User: The target is the diversity-generating retroelement protein Avd.

Target sequence: MERAEVPILKKTIELYKTYYNFLELFPKKDKYALGAKCEEYIIAVLELLLETSYLPKEAKRPILLAANNKFETLKIFIRVLRELKILDQKKYLTLQTTIQEIGRMFGGWIKTL

Starting minibinder: EDEEDFEIILEAIALLAMRANKRSIKKVKKLFNYVERFEKYSYKGDKDKKKIKKFKKRIKKIIKKKEK

This is the structural model for those sequences.
């Protein structure tokens, strides 16, 4: 079986763990607002990616597009966290490295479907 | 390589289960059951089998707790 979902799952798990550690340090007001929202979006992306694991190839595309849409929204929210200085530059760049890898994986996978 | 891929899938399921509520845990349980049937557990080493069994047991415990 081609396990196309495994590489992007692995990176999304990495993103979640890194983000979870940073979220711990957020001010209380942000942790339970935009901070919690970003965490929810990462989990939603993970759920959608796993859903593809038991679908035939032809059925994967709509689910992947939905996951990619949530991922794009997540990217916007992470940028807002930086703009509001809830994430410092170093933490933001750490997340962006993983985010860019995931984005390339989405693009590459969707193109093959 | 196949064992690493299955462990990654199980890790994703565990994260979903930990974050699920009573409504969403039903979907996570369905995904877990499918993954167990579809992804044949075929690791040769006793160590690998014990690690996978322990991980599955943990996931089942989380799912049962959330179903209450």
């Amino acid at each position: 079986m081609e396990r196309a979902e495994v590489p992007i799952l692995k990176k999304t798990i990495e993103l979640y763990k890194t983000y979870y550690n940073f979220l711990e340090l957020f001010p209380k007001k942000d942790k339970y607002a935009l901070g919690a929202k970003c965490e929810e979006y990462i989990i939603a992306v993970l759920e959608l990616l796993l859903e593809t694991s038991y679908l035939p190839k032809e059925a994967k595309r709509p689910i992947l597009l939905a996951a990619n849409n949530k991922f794009e929204t997540l990217k916007i929210f992470i940028r807002v966290l930086r703009e509001l200085k809830i994430l410092d530059q170093k933490k933001y760049l750490t997340l962006q490295t993983t985010i860019q890898e995931i984005g390339r994986m989405f693009g590459g996978w969707i193109k093959t479907l | 390589e196949d064992e690493e891929d299955f462990e990654i899938i199980l890790e994703a399921i565990a994260l979903l289960a930990m974050r699920a509520n009573k409504r969403s845990i039903k979907k996570v349980k369905k995904l877990f059951n499918y993954v167990e049937r579809f992804e044949k557990y075929s690791y040769k080493g006793d160590k690998d089998k014990k690690k996978i069994k322990k991980f599955k047991k943990r996931i089942k415990k989380i799912i049962k707790k959330k179903e209450k």

Model: Every structure and outcome here is a computed prediction, with no experimental confirmation.

User: Real talk, is Ala12Met in the binder bad news for binding?

Model: Yes, predicted binding suffers badly. Ala12, in the binder's first helix, rests against target Leu50, and with methionine there is no reliable bound structure. The longer side chain probably lacks room.

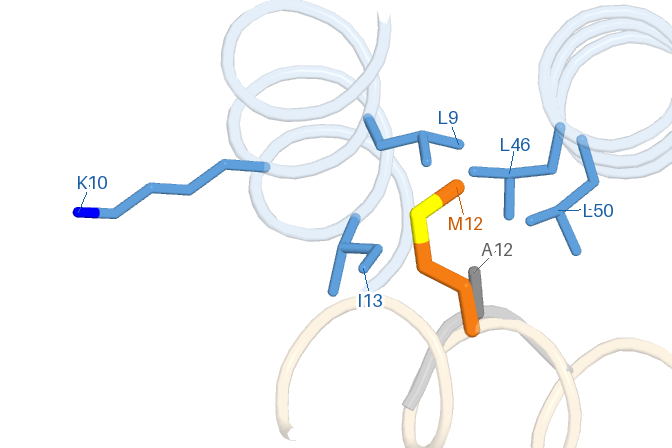
Ala12Met is overlaid on the earlier pose, with the old side chain gray, the new one orange, and target residues including Leu9, Leu46 and Leu50 blue. Only one of the repeated predictions is pictured each time, with dashes for its possible hydrogen bonds; the text counts only contacts that most of the models share.

User: Would you expect Ile8Arg/Lys27Arg to destabilise the complex?

Model: Yes, it is likely destabilised severely. Binder Ile8, in the first helix, touches target Val6, Leu9 and Lys10, while binder Lys27, in the second, forms salt bridges with target Glu47 and Glu51. The mutant cannot be placed reliably. Putting a charge at position 8 seems the harsher change, but neither mutation is isolated.

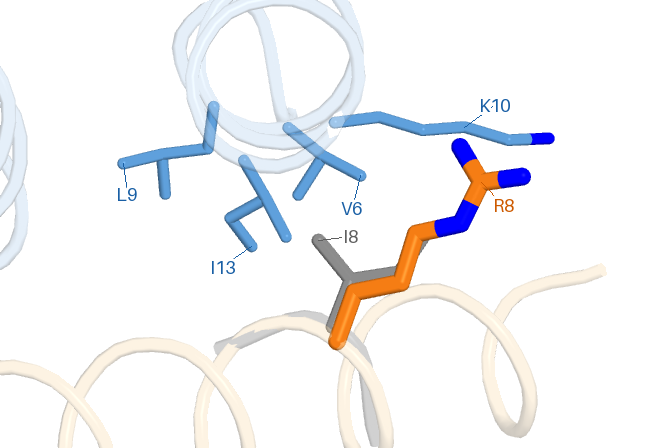
Ile8Arg is overlaid on the earlier pose beside target Val6, Leu9, Lys10 and Ile13.

User: What happens to binding when the binder carries Ile8Thr?

Model: Predicted binding deteriorates. Threonine still reaches target Val6, Leu9 and Lys10, but being smaller and more polar, it probably covers this largely hydrophobic patch less well.

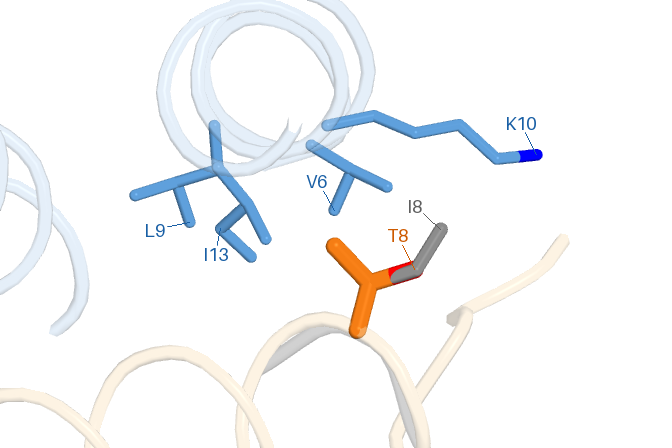
Ile8Thr is shown with target Val6, Leu9, Lys10 and Ile13.

User: How's binding affected by Glu4Met/Ile8Gln/Leu16Ser?

Model: Very negatively, in the prediction. These first-helix mutations remove the charge that pairs with target Lys10, make position 8 polar, and shorten a leucine lying against target Glu47 and Leu50. No dependable complex emerges, and any of them could be responsible.

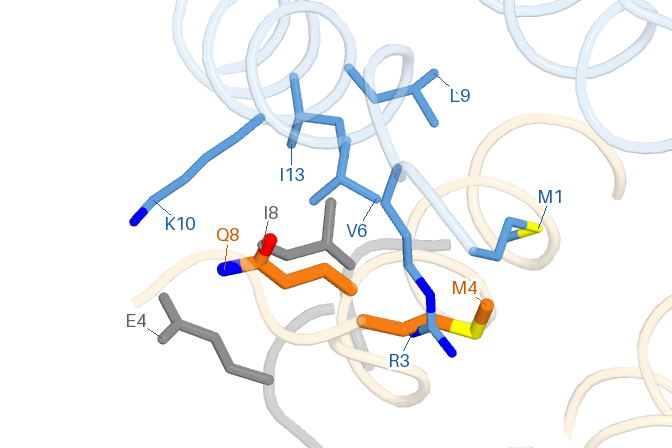
Ile8Gln and Glu4Met are overlaid on the earlier pose near target Val6, Leu9 and Lys10.

User: Good or bad for binding: Asp5Gly/Glu11Gln/Ala12Gln?

Model: Very bad, as modelled. Binder Asp5 and Glu11 form salt bridges with target Arg3 and Lys17, respectively, whereas the mutant has no convincing placement. Lost charges, a helix-loosening glycine and crowding at position 12 are all plausible causes.

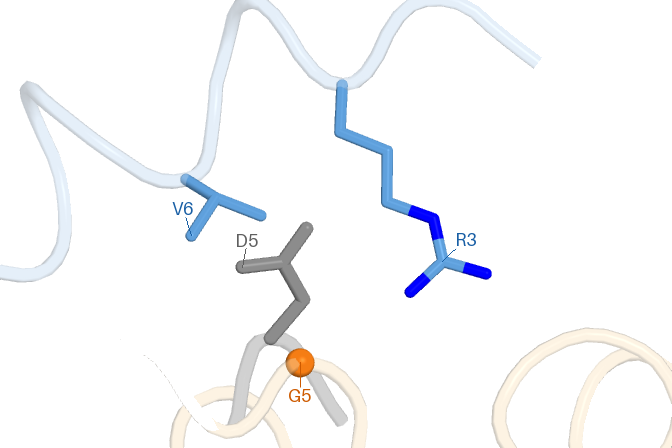
Asp5Gly is overlaid on the earlier pose beside target Arg3 and Val6.

User: So if I introduce Glu11Thr/Ala12Met/Arg19Gln, does binding go down?

Model: Yes, it is predicted to drop sharply. The binder gives up the charges that pair Glu11 with target Lys17 and Arg19 with target Glu39, and its position becomes uncertain. Ala12Met is very damaging alone, so this says little about the other mutations.

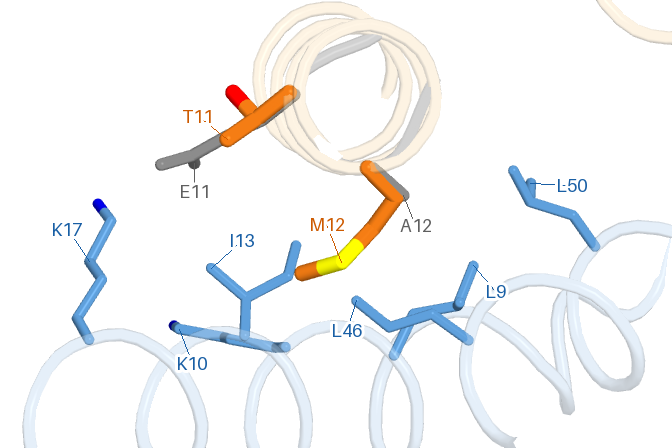
Ala12Met and Glu11Thr are overlaid on the earlier pose near target Ile13, Lys17 and Leu50.

User: Real talk, is Ile8Phe bad news for binding?

Model: Yes, computed binding suffers greatly. The fit against target Val6, Leu9 and Lys10 gives way to an unreliable arrangement. Phenylalanine is hydrophobic yet fares worse than threonine, which suggests that the site needs a compact, branched shape as well.

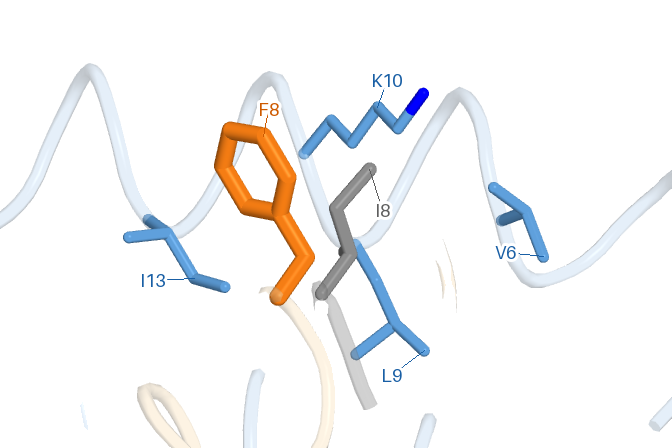
Ile8Phe is shown with target Val6, Leu9, Lys10 and Ile13.

User: Would you expect Asp5Asn/Arg19Glu to destabilise the complex?

Model: No, predicted stability stays about the same. Binder Asn5 keeps touching target Val6 but loses the salt bridge to Arg3. Binder Glu19 stays against target Ile43 and hydrogen-bonds to Tyr16, though it now faces the like charge of Glu39. New salt bridges from binder Arg23 and Lys30 to target Glu47 and Glu51 may compensate. The mutations are not kept.

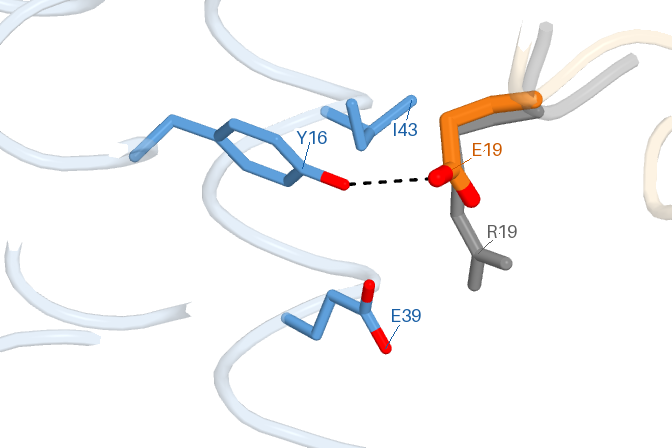
Arg19Glu is shown with target Tyr16, Glu39 and Ile43.

User: What happens to binding when the binder carries Phe38Leu/Glu39Asp?

Model: It is expected to stay level. In the binder's second helix, position 38 trades contact with target Met1 for Tyr54, while position 39 has no lasting contact either way. The starting sequence remains the best design so far.

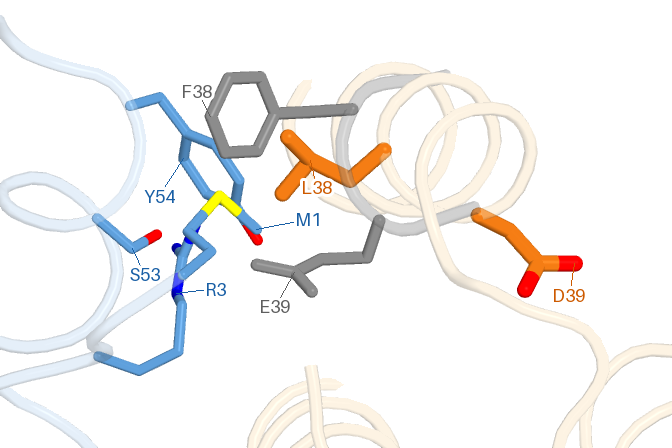
Phe38Leu/Glu39Asp is shown with target Met1, Arg3, Ser53 and Tyr54.

User: How's binding affected by Lys27His/Tyr34Ile?

Model: Negatively, by a large predicted margin. Histidine is shorter than lysine and mostly neutral, so it probably cannot maintain the salt bridges to target Glu47 and Glu51. Isoleucine removes the ring lying against target Tyr54. The mutant has no trustworthy bound structure, and either loss could matter.

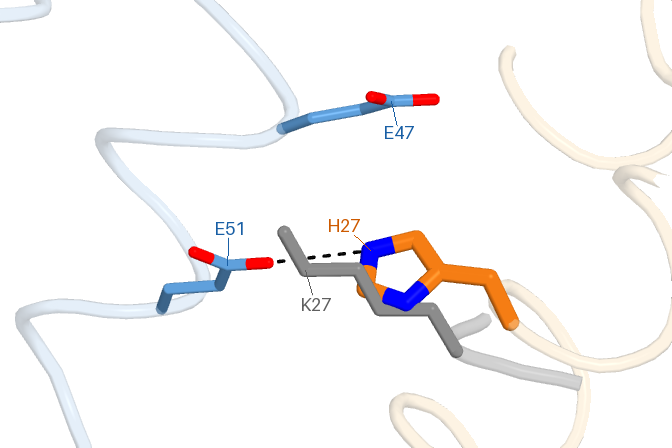
Lys27His is shown with target Glu47 and Glu51.

User: Good or bad for binding: Leu15Ile?

Model: Good, according to the prediction. This first-helix position keeps its contacts with target Ile13 and Tyr16 and adds Leu46, although binder Lys27 stops packing against target Glu51. Branching nearer the backbone may suit this hydrophobic surface. This becomes the best design so far.

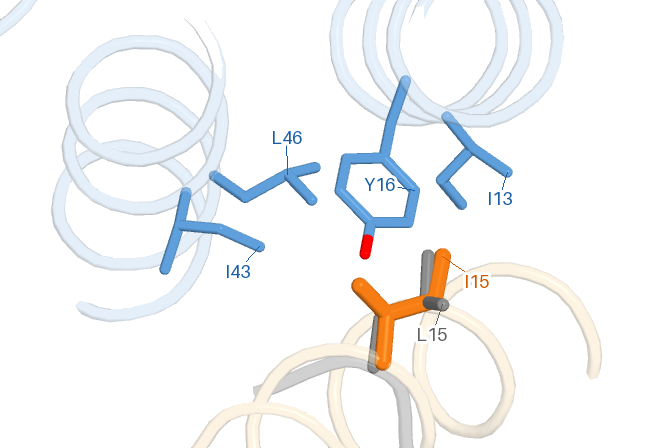
Leu15Ile is shown with target Ile13, Tyr16, Ile43 and Leu46.

User: So if I add Glu1Met/Arg19Ala/Lys60Arg, does binding go down?

Model: Yes, modelled binding drops steeply. Binder Arg19 lies against target Tyr16 and Ile43 and pairs with Glu39, while the binder's terminal Glu1 and third-helix Lys60 have no steady contacts. The mutant cannot be positioned with confidence. Losing the arginine is the visible suspect, but its earlier replacement by glutamate is tolerated, so the contacts do not settle the cause.

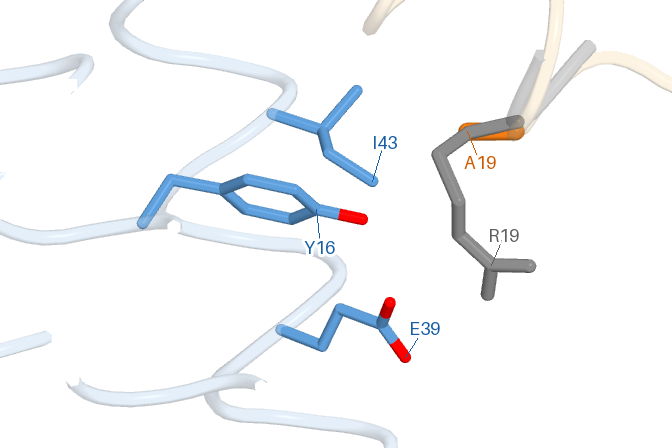
Arg19Ala is shown with target Tyr16, Glu39 and Ile43.

User: Real talk, is Ala12Leu bad news for binding?

Model: Yes, predicted binding suffers heavily. In the best design so far, binder Ala12 only grazes target Leu9 and Ile13, which might look like spare room. Yet leucine, like methionine, yields no credible complex, suggesting that the helices approach too closely for a large side chain.

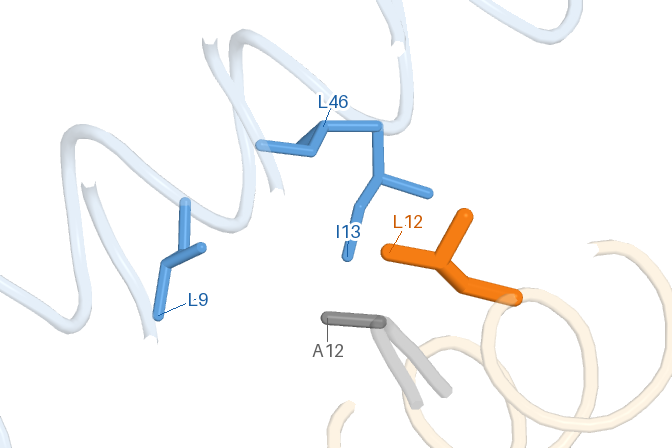
Ala12Leu is shown with target Leu9, Ile13 and Leu46.

User: Would you expect Glu1Met/Ile9Tyr/Arg19Ala to destabilise the complex?

Model: No, it is predicted to be stabilised. Binder Ile9, in the first helix, only brushes target Leu9 and Leu50. Tyrosine spreads across target Met1, Glu5, Val6, Leu9, Leu50 and Ser53, and hydrogen-bonds to Glu5. Binder Met1 meets target Met1, and binder Ala19 retains only target Ile43.

Since the other mutations also appear in a much poorer design, tyrosine is the likeliest source of the gain, though it is not tested alone. All three are carried forward.

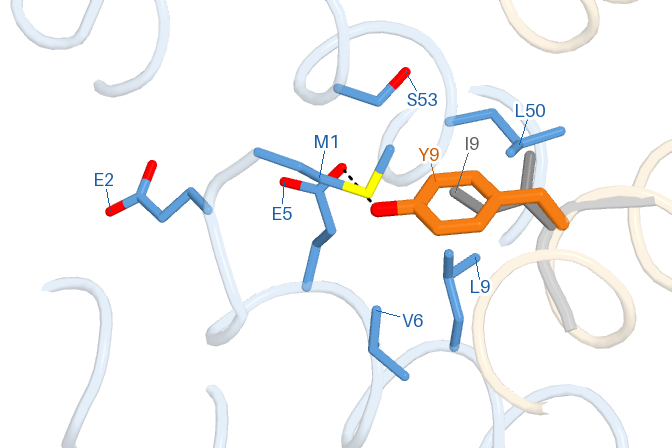
Ile9Tyr is shown with target residues including Glu5, Val6, Leu9, Leu50 and Ser53.

User: What happens to binding when this new binder carries Ala12Leu?

Model: Computed binding deteriorates greatly. This time there is a bound structure to inspect: alanine touches target Leu50, and leucine adds Leu9 and Leu46. However, binder Ile8, Glu11 and Ile15 lose their packing against target Leu9, Ile13 and Leu46, respectively. Leucine seems to act as a wedge, gaining contacts at its neighbours' expense. Ala12 stays.

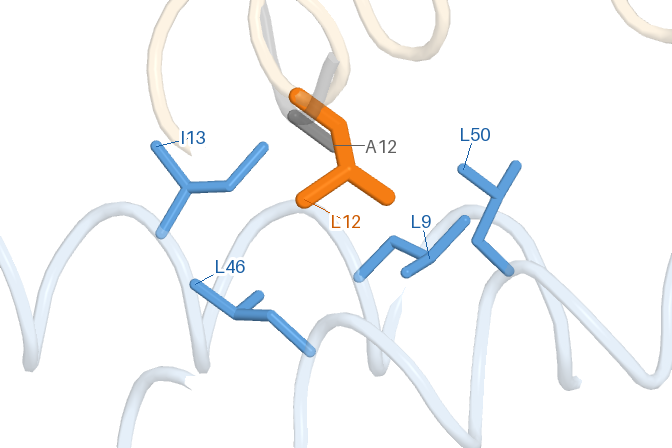
Ala12Leu is shown with target Leu9, Ile13, Leu46 and Leu50.

User: How's binding affected by Asp5Ser/Ser24Pro?

Model: Positively, in the prediction. Binder Ser5 stays on target Val6 without the salt bridge to Arg3. Position 24, in a binder loop, has no steady contact before or after, but neighbouring Arg23 now pairs with target Glu40 and Glu47 and leans on Ile43. Some contacts disappear, including binder Ile15 with target Leu46 and the salt bridge from binder Lys27 to target Glu47.

Proline may stiffen the loop and orient Arg23, though the mutations cannot be credited separately. Both enter the best design so far.

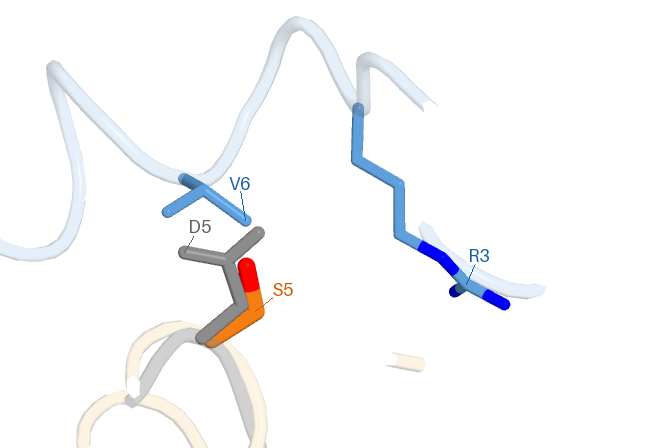
Asp5Ser is shown with target Arg3 and Val6.

User: Good or bad for binding: Ile13Phe?

Model: Bad, as modelled. The binder's first-helix Ile13 hardly reaches target Leu50, while phenylalanine settles against it. Despite other gains, binder Tyr9 and Glu11 lose packing against target Glu5 and Lys17, and binder Arg23 loses its salt bridge to target Glu40. The ring may shift the binder away from a better fit, and it is not kept.

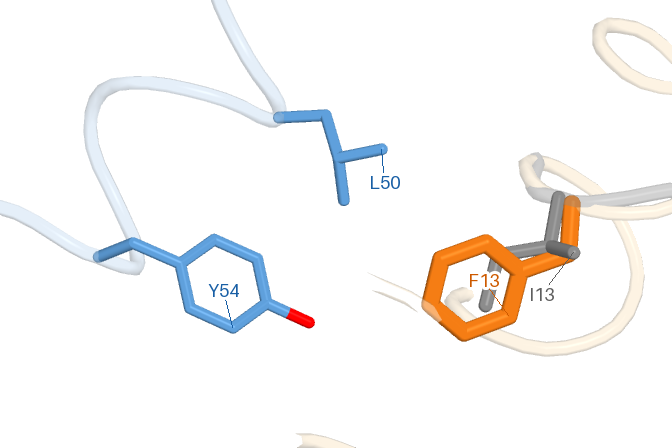
Ile13Phe is shown with target Leu50 and Tyr54.

User: So if I introduce Arg37Lys, does binding go down?

Model: No, it is expected to hold steady. Either long, positive side chain rests on target Tyr54 from the binder's second helix. Binder Tyr9 loses contact with target Ser53 at no evident cost. Arg37 stays.

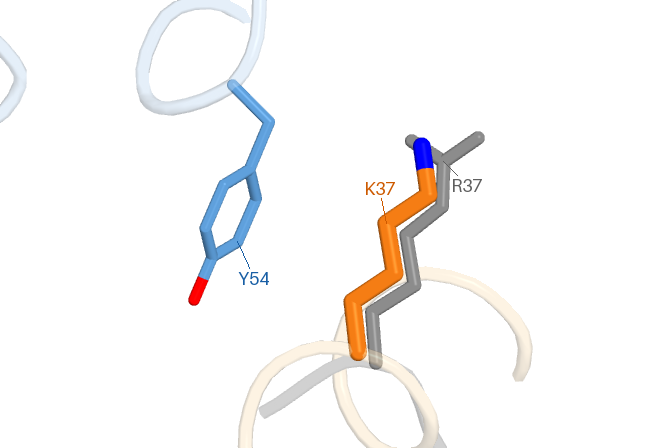
Arg37Lys is shown with target Tyr54.

User: Which design is best overall?

Model: The one carrying Glu1Met/Asp5Ser/Ile9Tyr/Leu15Ile/Arg19Ala/Ser24Pro. Its predicted binding is far better than that of the starting design, and its interface is modelled with confidence.

Final sequence: MDEESFEIYLEAIAILAMAANKRPIKKVKKLFNYVERFEKYSYKGDKDKKKIKKFKKRIKKIIKKKEK

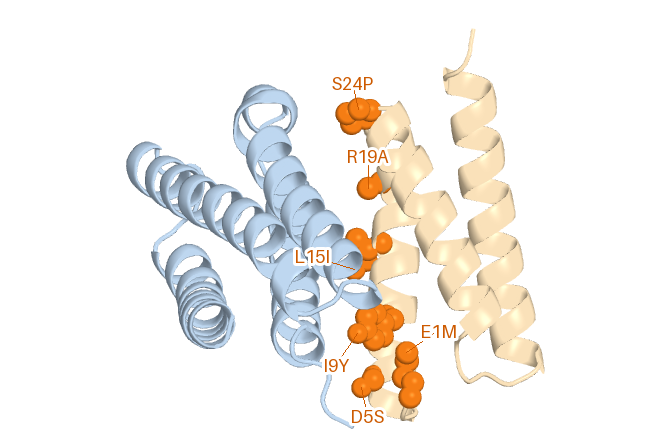
The whole final complex shows the target in pale blue and the binder in pale orange, with side chains that differ from the start as orange spheres.

User: What does this target want from a binder?

Model: The predictions favor a closely fitted hydrophobic face on the binder's first helix. That means branched Ile8 against target Leu9 and Lys10, small Ala12 against target Leu9 and Leu50, and Ile15 against target Ile13 and Tyr16. Binder Leu16 covers target Ile43, Leu46 and Leu50, though it is never varied alone. Position 9 has room for tyrosine, whose ring covers the surface around target Val6 and Leu9 and which also hydrogen-bonds to target Glu5.

Around this core, the favored design has complementary charges: binder Glu4 and Glu11 face target Lys10 and Lys17, while binder Lys22, Arg23 and Lys30 face target Glu39, Glu40, Glu47 and Glu51. Binder Tyr34 and a long side chain at position 37 cover target Tyr54. The original salt bridges from binder positions 5 and 19 appear dispensable in some combinations.

The predictions argue against bulk at binder position 12, threonine or phenylalanine at 8, phenylalanine at 13, and Lys27His/Tyr34Ile together. A larger side chain seems to pay only where it fits without displacing its neighbours.